The target is a bacterial protein annotated as a pathogenicity locus, possibly one domain of a larger chain. The binder is a 117-residue nanobody.

Target sequence: MTTESRSADRALRSLQSLPGIGPSLAADLARLGFREPEDLAGQDGLTLFRMLEAHTGLRQDPLVLDAFRCACHSASSLEHDKELIKPWVWARTRPSRMELALM

Starting nanobody: QVQLQESGGGLVQAGGSLRLSCKASGITFSKYLMTWYRQAPGKERELVALILPRGRANTVDSVKGRFTISRDNVQNTVYLEMNNLKPEDTAVYYCNANRGKDGLDYWGQGTQVTVSS

The two are predicted to dock like this:
Amino acid sequence: MTTESRSADRALRSLQSLPGIGPSLAADLARLGFREPEDLAGQDGLTLFRMLEAHTGLRQDPLVLDAFRCACHSASSLEHDKELIKPWVWARTRPSRMELALM
Amino acid sequence: QVQLQESGGGLVQAGGSLRLSCKASGITFSKYLMTWYRQAPGKERELVALILPRGRANTVDSVKGRFTISRDNVQNTVYLEMNNLKPEDTAVYYCNANRGKDGLDYWGQGTQVTVSS
């Protein structure tokens, strides 16, 4: 059992405290180097989504963008609107693939 | 005006080392997530390393143990120290700066790294 392995396990548990972040997305974030919710504070969900696509070389499910936006909002805010901690609410303002390409 | 300028690229033999620098101006550098990407001819741009404003750093698995990212918030510069270089590391390396909320990021013009066998 390595120190790196134990650190990765703690990161997985800690990241899953964020709304929208289950085991799979926590593993993705940990691979990118995020270890705790505070690491997402002040970050942008679209930035994380694009990082994941660049890391894997694979296009990601748009639901991942919704989850990342929700998680970054939750990590950045001391006060949470009940609706904005629901990942699916973020689908309403999700940029289209065309809009993402223009950004 | 925001500017990111990469430097330190060049031609090096396999097994060699290079240190890339990216100097930033026109931003509050210490608040930015800084990232290195690379793009080989005919391939999509890929993530190499990142360093958070808080200083937490990570490199992707393919370069882990060989590349190290660091930042100097006094000199407004992010570095990529590349050791044990391999021909597959040949690419244009780009610096990126991002600070949340509006989705805007800034890109450098890139610096060429060529690793010969």

The site on the target includes an acidic patch (E36, E38, D39), the stretch from R31 to R35, a loop from G42 to D44, and a helical face bearing T47, M51, A54 and H55. Numbering runs sequentially along each chain, without an antibody scheme. All structures and binding effects here are inferred by computation, not observed. Each round mutates the working design, the best nanobody so far, and is compared with it.

## Round 1: R54Y

The binder's R54, in CDR2, forms salt bridges with target E36, E38 and D39. After R54Y, the binder is predicted to lose much of its affinity. No reliable pose emerges, probably because neutral tyrosine cannot replace a positive charge amid carboxylates.

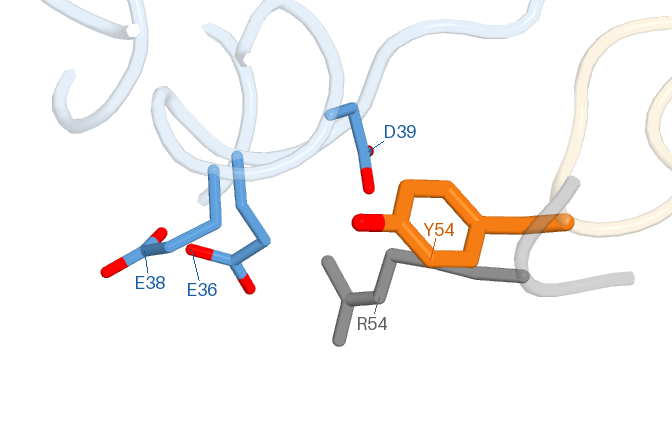
R54Y beside target E36, E38 and D39, with the old side chain gray, the new one orange and target residues blue. Dashes in these pictures mark polar contacts in a single prediction; the text follows the consensus of the predictions, so the two can differ.

## Round 2: G100T

G100, in CDR3, makes a backbone-to-backbone hydrogen bond with target G42. Once threonine takes its place, binding is expected to decrease sharply. The complex becomes uncertain. Such a close approach may need glycine's small size or its unusual backbone freedom.

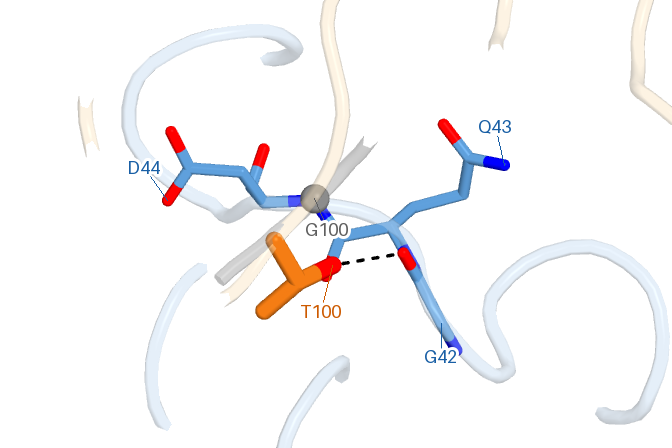
G100T with target G42, Q43 and D44.

## Round 3: T35V+G103F

T35 in CDR1 grazes target M51, and G103 in CDR3 grazes target D44. The predicted call on this pair is greatly reduced binding, with no dependable pose. Losing a hydroxyl or adding a bulky ring near an acid could each be responsible.

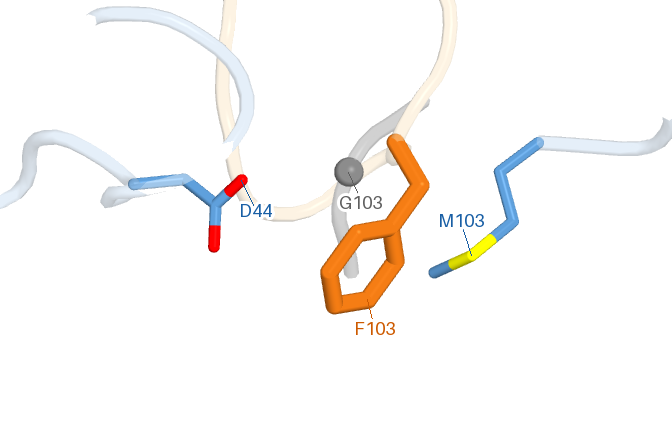
G103F with target D44 and M103.

## Round 4: L52Y+R54H

L52, in CDR2, rests against target F34 and D39, while R54 engages the acidic patch. There is reason to expect that L52Y+R54H makes binding much weaker. The binder cannot be placed with confidence. Histidine is short and mostly neutral, and tyrosine may crowd leucine's space.

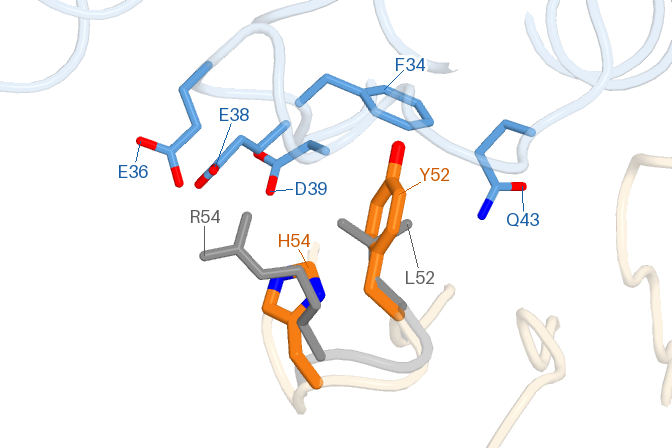
L52Y+R54H laid onto the earlier design's pose, near target F34, E36, E38 and D39.

## Round 5: L52R+N58Q

L52 contacts target F34 and D39. N58, also in CDR2, hydrogen-bonds to the backbone of target R31 and L32. Per the model, binding moves steeply downward, and no trustworthy arrangement remains. A charge against F34 or an overlong amide could explain it.

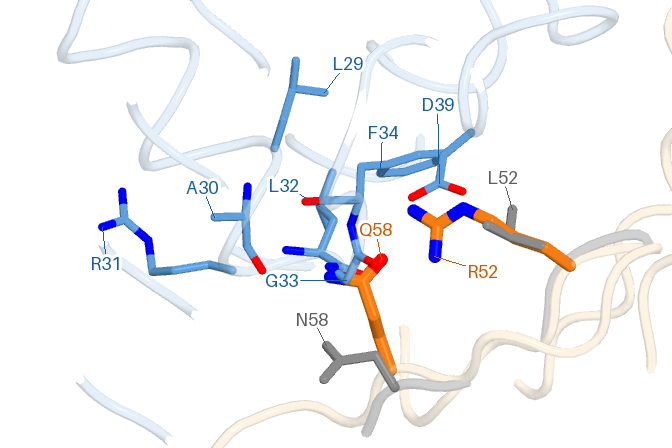
L52R+N58Q laid onto the earlier design's pose, near target R31, L32, F34 and D39.

## Round 6: L52W

Here L52, the neighbour of target F34 and D39, changes alone. For the L52W variant, predicted affinity falls a long way. The pose is unresolved, suggesting that an indole is too large for this spot, hydrophobic though it is.

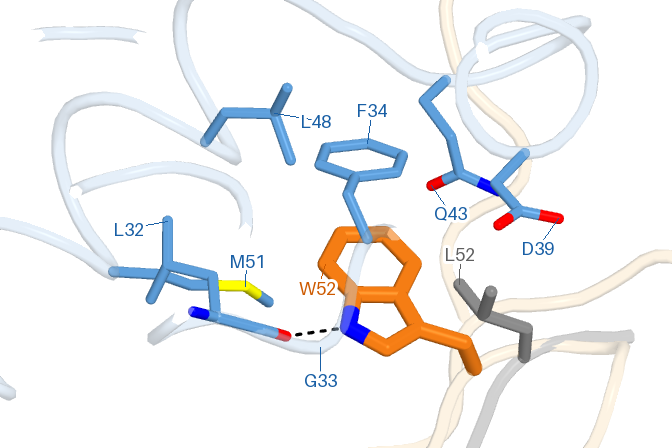
L52W with target F34, D39, Q43 and M51.

## Round 7: R54I+G103N

R54 pairs with the target's acidic patch, and G103 lies at the edge of target D44. After these mutations, the binder is predicted to show a large loss in affinity. No convincing complex forms. Removing the charge could suffice, given round 1, so G103N cannot be judged.

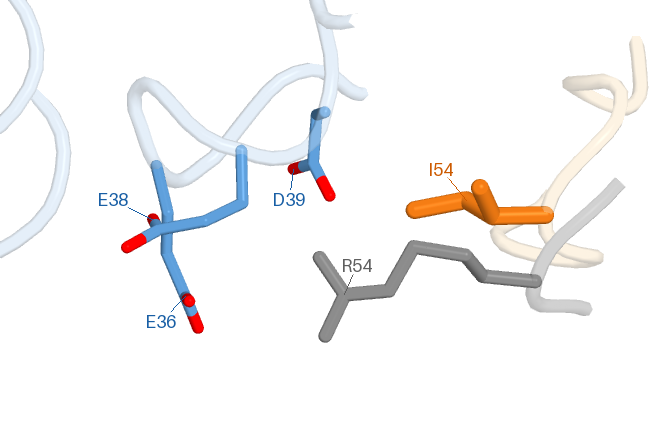
R54I with target E36, E38 and D39.

## Round 8: F29V

F29, in CDR1, has no lasting contact with the target. Once it becomes valine, binding is expected to increase greatly, and F29V enters the working design.

V29 also stays clear of the target, but binder L47 now touches target M51, and R54 lies closer against target D39. Position 29 often faces a nanobody's core, so a smaller residue may reseat the neighbouring loops. The contacts alone do not explain so large a gain.

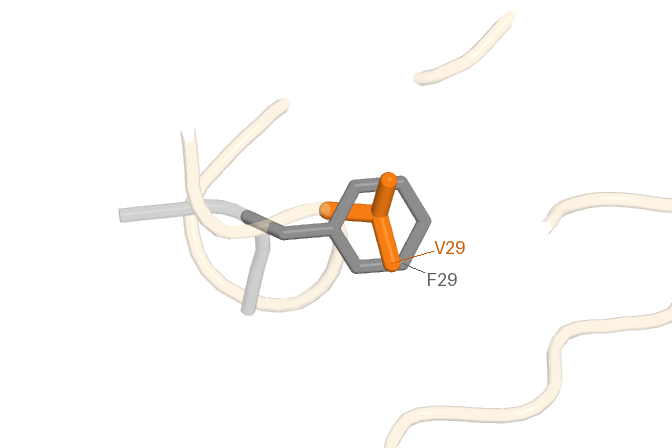
F29V, with no target residue close enough to be drawn.

## Round 9: L52I+R54K

L52 sits against target F34 and D39, and R54 now bridges to target E36 and D39 while leaning on E38. The prediction is that this pair strongly reduces binding. Although both mutations are conservative, the pose becomes unreliable. Lysine lacks arginine's broad hydrogen-bonding head, and isoleucine branches nearer the backbone; either could matter.

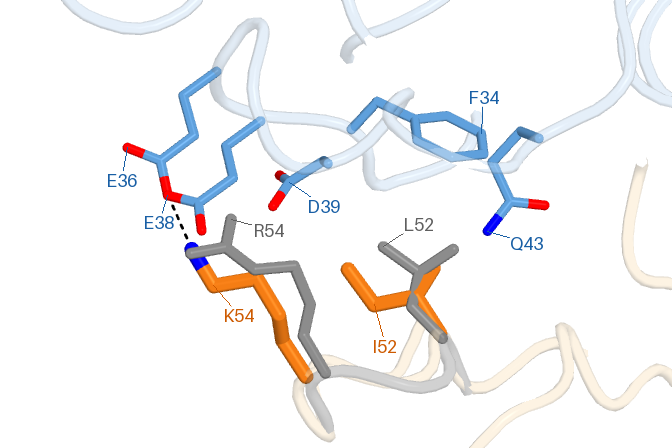
L52I+R54K with target F34, E36, E38 and D39.

## Round 10: L52S+P53I

L52 covers target F34 and D39, and its CDR2 neighbour P53 brushes target Q43. There is reason to expect far weaker binding from this variant. The model settles on no clear placement. Serine gives up hydrophobic surface, and losing proline may loosen the loop.

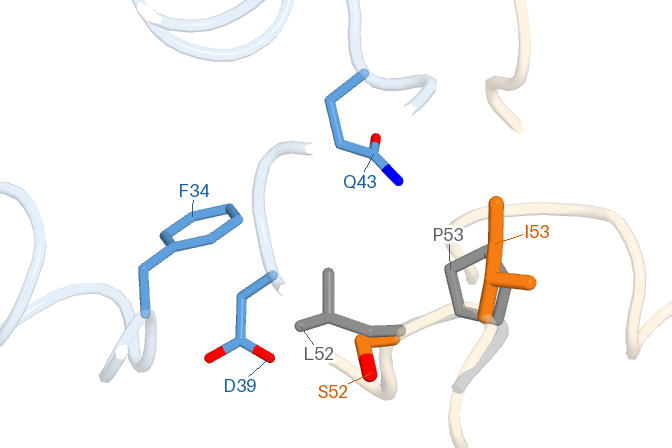
L52S+P53I laid onto the earlier design's pose, near target F34, D39 and Q43.

## Round 11: L52V+N58L

L52 meets target F34 and D39, while N58 bonds to the backbone of target R31 and L32. Modelled binding moves far downward, without a credible pose. Leucine's side chain cannot make those hydrogen bonds, and valine may fall short of F34.

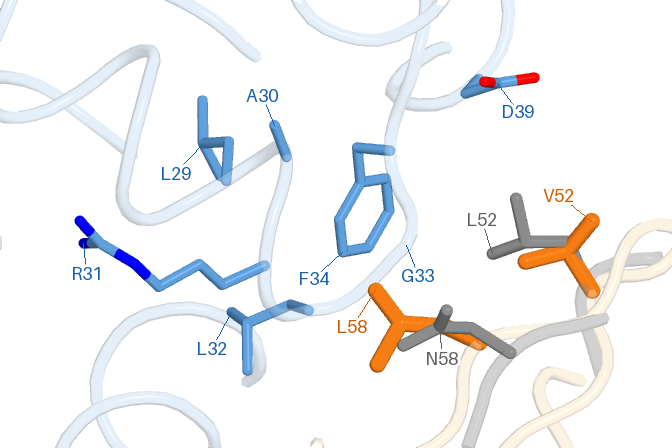
L52V+N58L laid onto the earlier design's pose, near target R31, L32, F34 and D39.

## Round 12: L33Y+L52S

L33, in CDR1, lies against target Q43 and M51, and L52 against target F34 and D39. For this variant, predicted affinity falls heavily, and the docking is uncertain. L52S also appears in the loss of round 10, so L33Y's own effect is unknown.

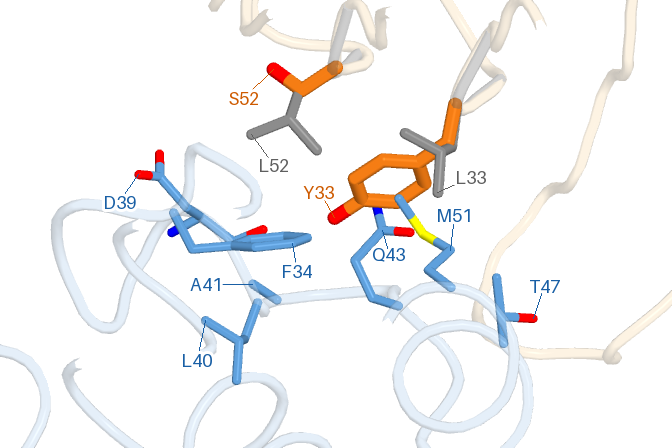
L33Y+L52S laid onto the earlier design's pose, near target F34, D39, Q43 and M51.

## Round 13: K31S+P53T

The binder's K31, in CDR1, makes no steady contact, and P53 just reaches target Q43. After K31S+P53T, the binder is predicted to show a loss in affinity. S31 stays away from the target and T53 still brushes Q43, but R54 loses its close packing with target D39. Proline may help position that arginine, though K31S could contribute.

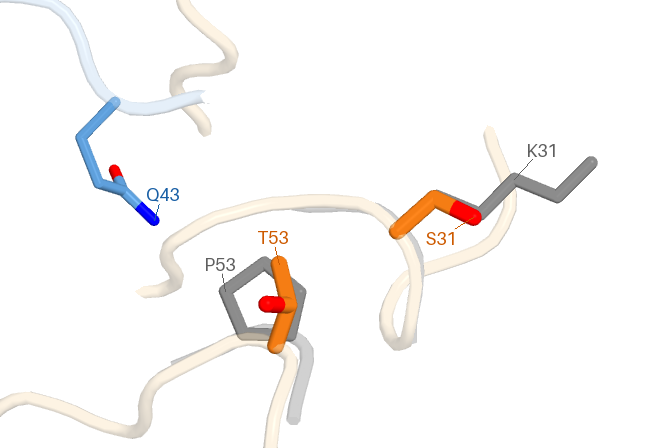
K31S+P53T with target Q43.

## Round 14: N58Q

N58 nestles against target L32 and G33 and hydrogen-bonds to the backbone of target R31 and L32. Once N58Q is considered alone, binding is expected to decrease markedly. No firm pose survives. Glutamine keeps the amide but adds a methylene, so reach probably matters here.

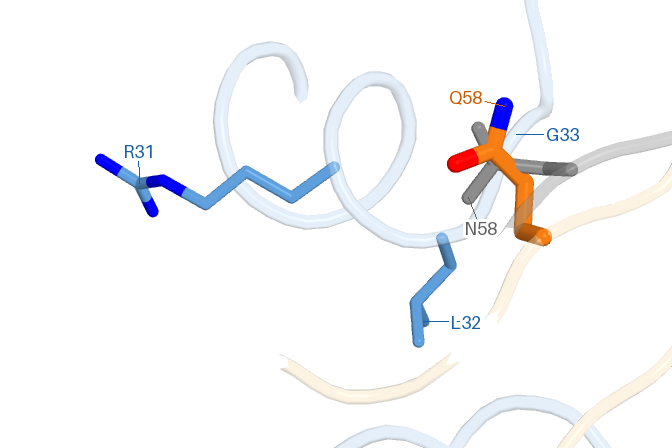
N58Q with target R31, L32 and G33.

## Round 15: L50W+K101E

L50, in CDR2, contacts target M51, and K101, in CDR3, skims target G42. The predicted call is enhanced binding, and both mutations join F29V in the working design.

W50 spreads across target L32, M51 and H55 and hydrogen-bonds to the L32 backbone, while E101 still only skims G42. Binder R56 trades its salt bridge with target E36 for packing and a backbone hydrogen bond at target G33, coming near the like charge of target R35. Binder Y37 and L47 lose contact with target A54 and M51, respectively. Tryptophan's broad ring and NH donor offer a plausible reason for the gain, but neither mutation is tested alone.

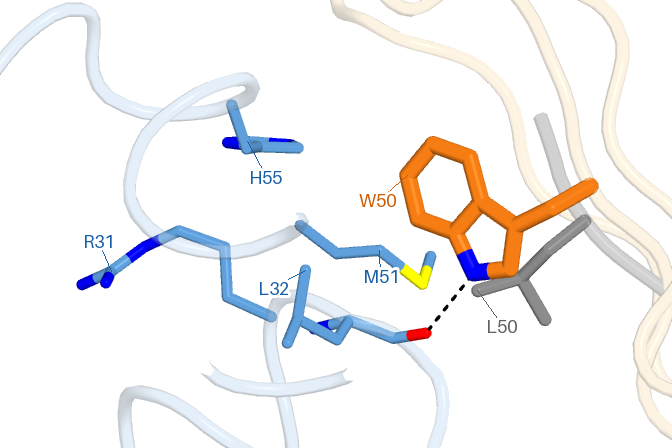
L50W with target R31, L32, M51 and H55.

## Round 16: D102L

D102, in CDR3, has no persistent target contact. There is reason to expect that D102L makes binding much weaker. L102 also stays off the target, while binder E101 gains hydrogen bonds and packing with target G42. These contacts do not explain the loss; aspartate may support the loop's shape or suit an exposed position better.

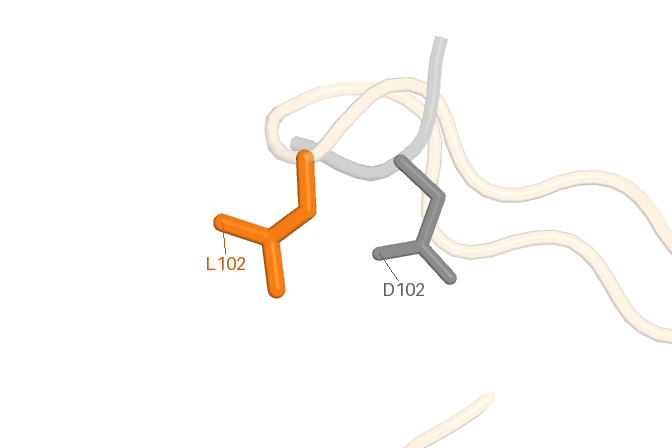
D102L, with no target residue close enough to be drawn.

## Round 17: P53T+D102L

P53 lightly touches target Q43, and D102 stands apart from the target. Per the model, binding moves sharply downward. T53 still grazes Q43 and E101 again engages target G42, but G100 loses its bond to G42 and L33 leaves target M51. D102L alone could account for a large drop.

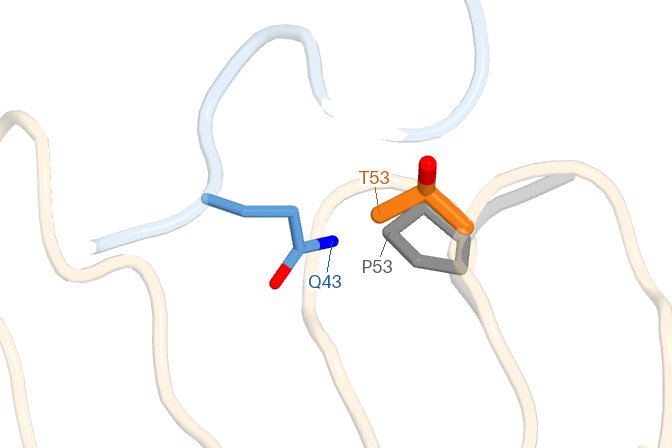
P53T with target Q43.

## Round 18: D102L+L104E

Neither D102 nor L104, both in CDR3, steadily touches the target. For this variant, computed affinity falls substantially. The replacements make no lasting contact either; E101 settles against target G42, and binder L47 loses target H55. Placing an acid two positions along does not appear to compensate for D102L.

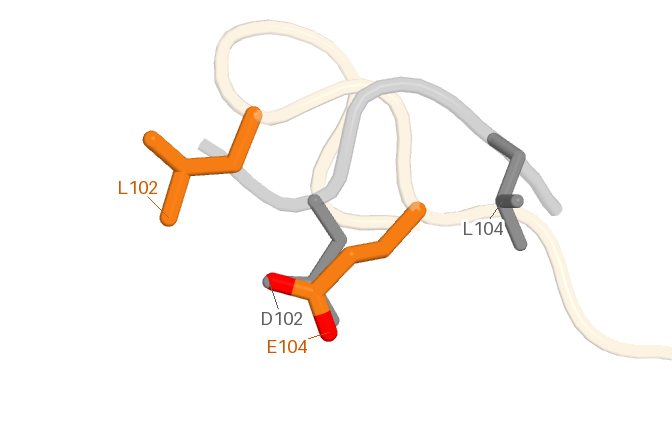
D102L+L104E, with the old binder laid onto the new pose and no target residue close enough to be drawn.

## Round 19: R54G+R56F

R54 bridges to target E36 and D39, and R56, also in CDR2, lies along target G33 and R35. After R54G+R56F, the binder is predicted to lose a great deal of affinity, and its position is undetermined. Phenylalanine removes the like charge near R35, but any benefit may be masked by losing R54.

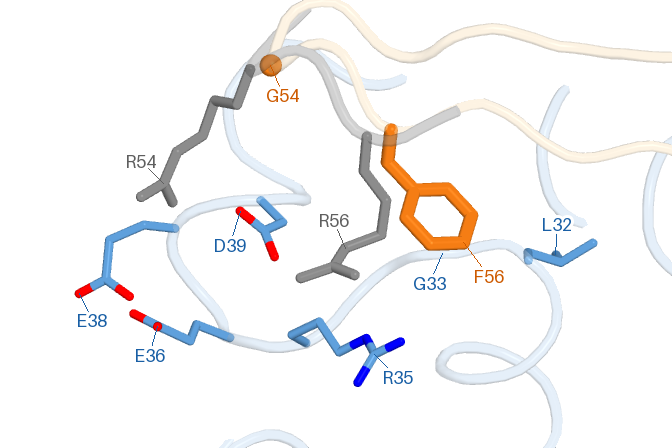
R54G+R56F with target G33, R35, E36, E38 and D39.

## What this target wants

The best design carries F29V+L50W+K101E. It is predicted to bind far better than the starting nanobody, with a confidently modelled interface.

Final nanobody: QVQLQESGGGLVQAGGSLRLSCKASGITVSKYLMTWYRQAPGKERELVAWILPRGRANTVDSVKGRFTISRDNVQNTVYLEMNNLKPEDTAVYYCNANRGEDGLDYWGQGTQVTVSS

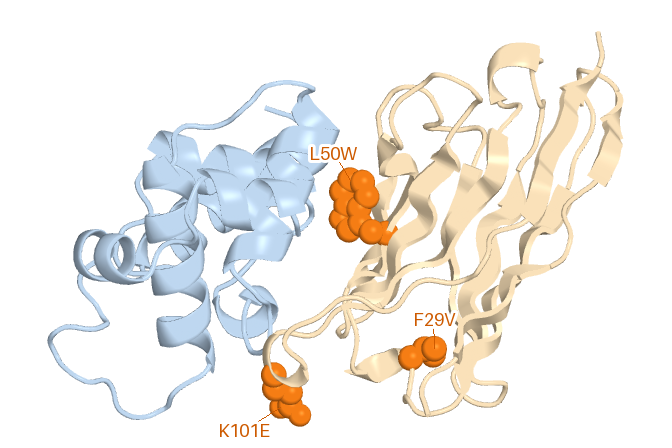
The final complex, with the target pale blue, the binder pale orange and side chains that differ from the start as orange spheres.

The predictions favor a binder anchored by CDR2, with arginine at 54 facing target E36, E38 and D39, and leucine at 52 against target F34. Every variant changing either fares far worse, although only R54Y and L52W are tested singly. Tryptophan at 50, introduced alongside E101, suits target L32, M51 and H55, and R56 bonds to the target's G33 backbone. Asparagine is preferred to glutamine at 58 before round 15, though it is not among the final design's steady contacts.

On the target's helical face, binder L33 and framework L47 supply hydrophobic contact with M51 and with A54 and H55, respectively, while binder N98 hydrogen-bonds to T47. Glycine is favored at 100, where the backbone meets target G42. Away from the interface, the predictions favor valine over phenylalanine at 29 and aspartate over leucine at 102.

The changes to avoid, on these predictions, are removing the charge at 54, adding bulk at 52 or 100, and replacing D102 with leucine. Replacing P53 also looks risky, though it is never tested alone.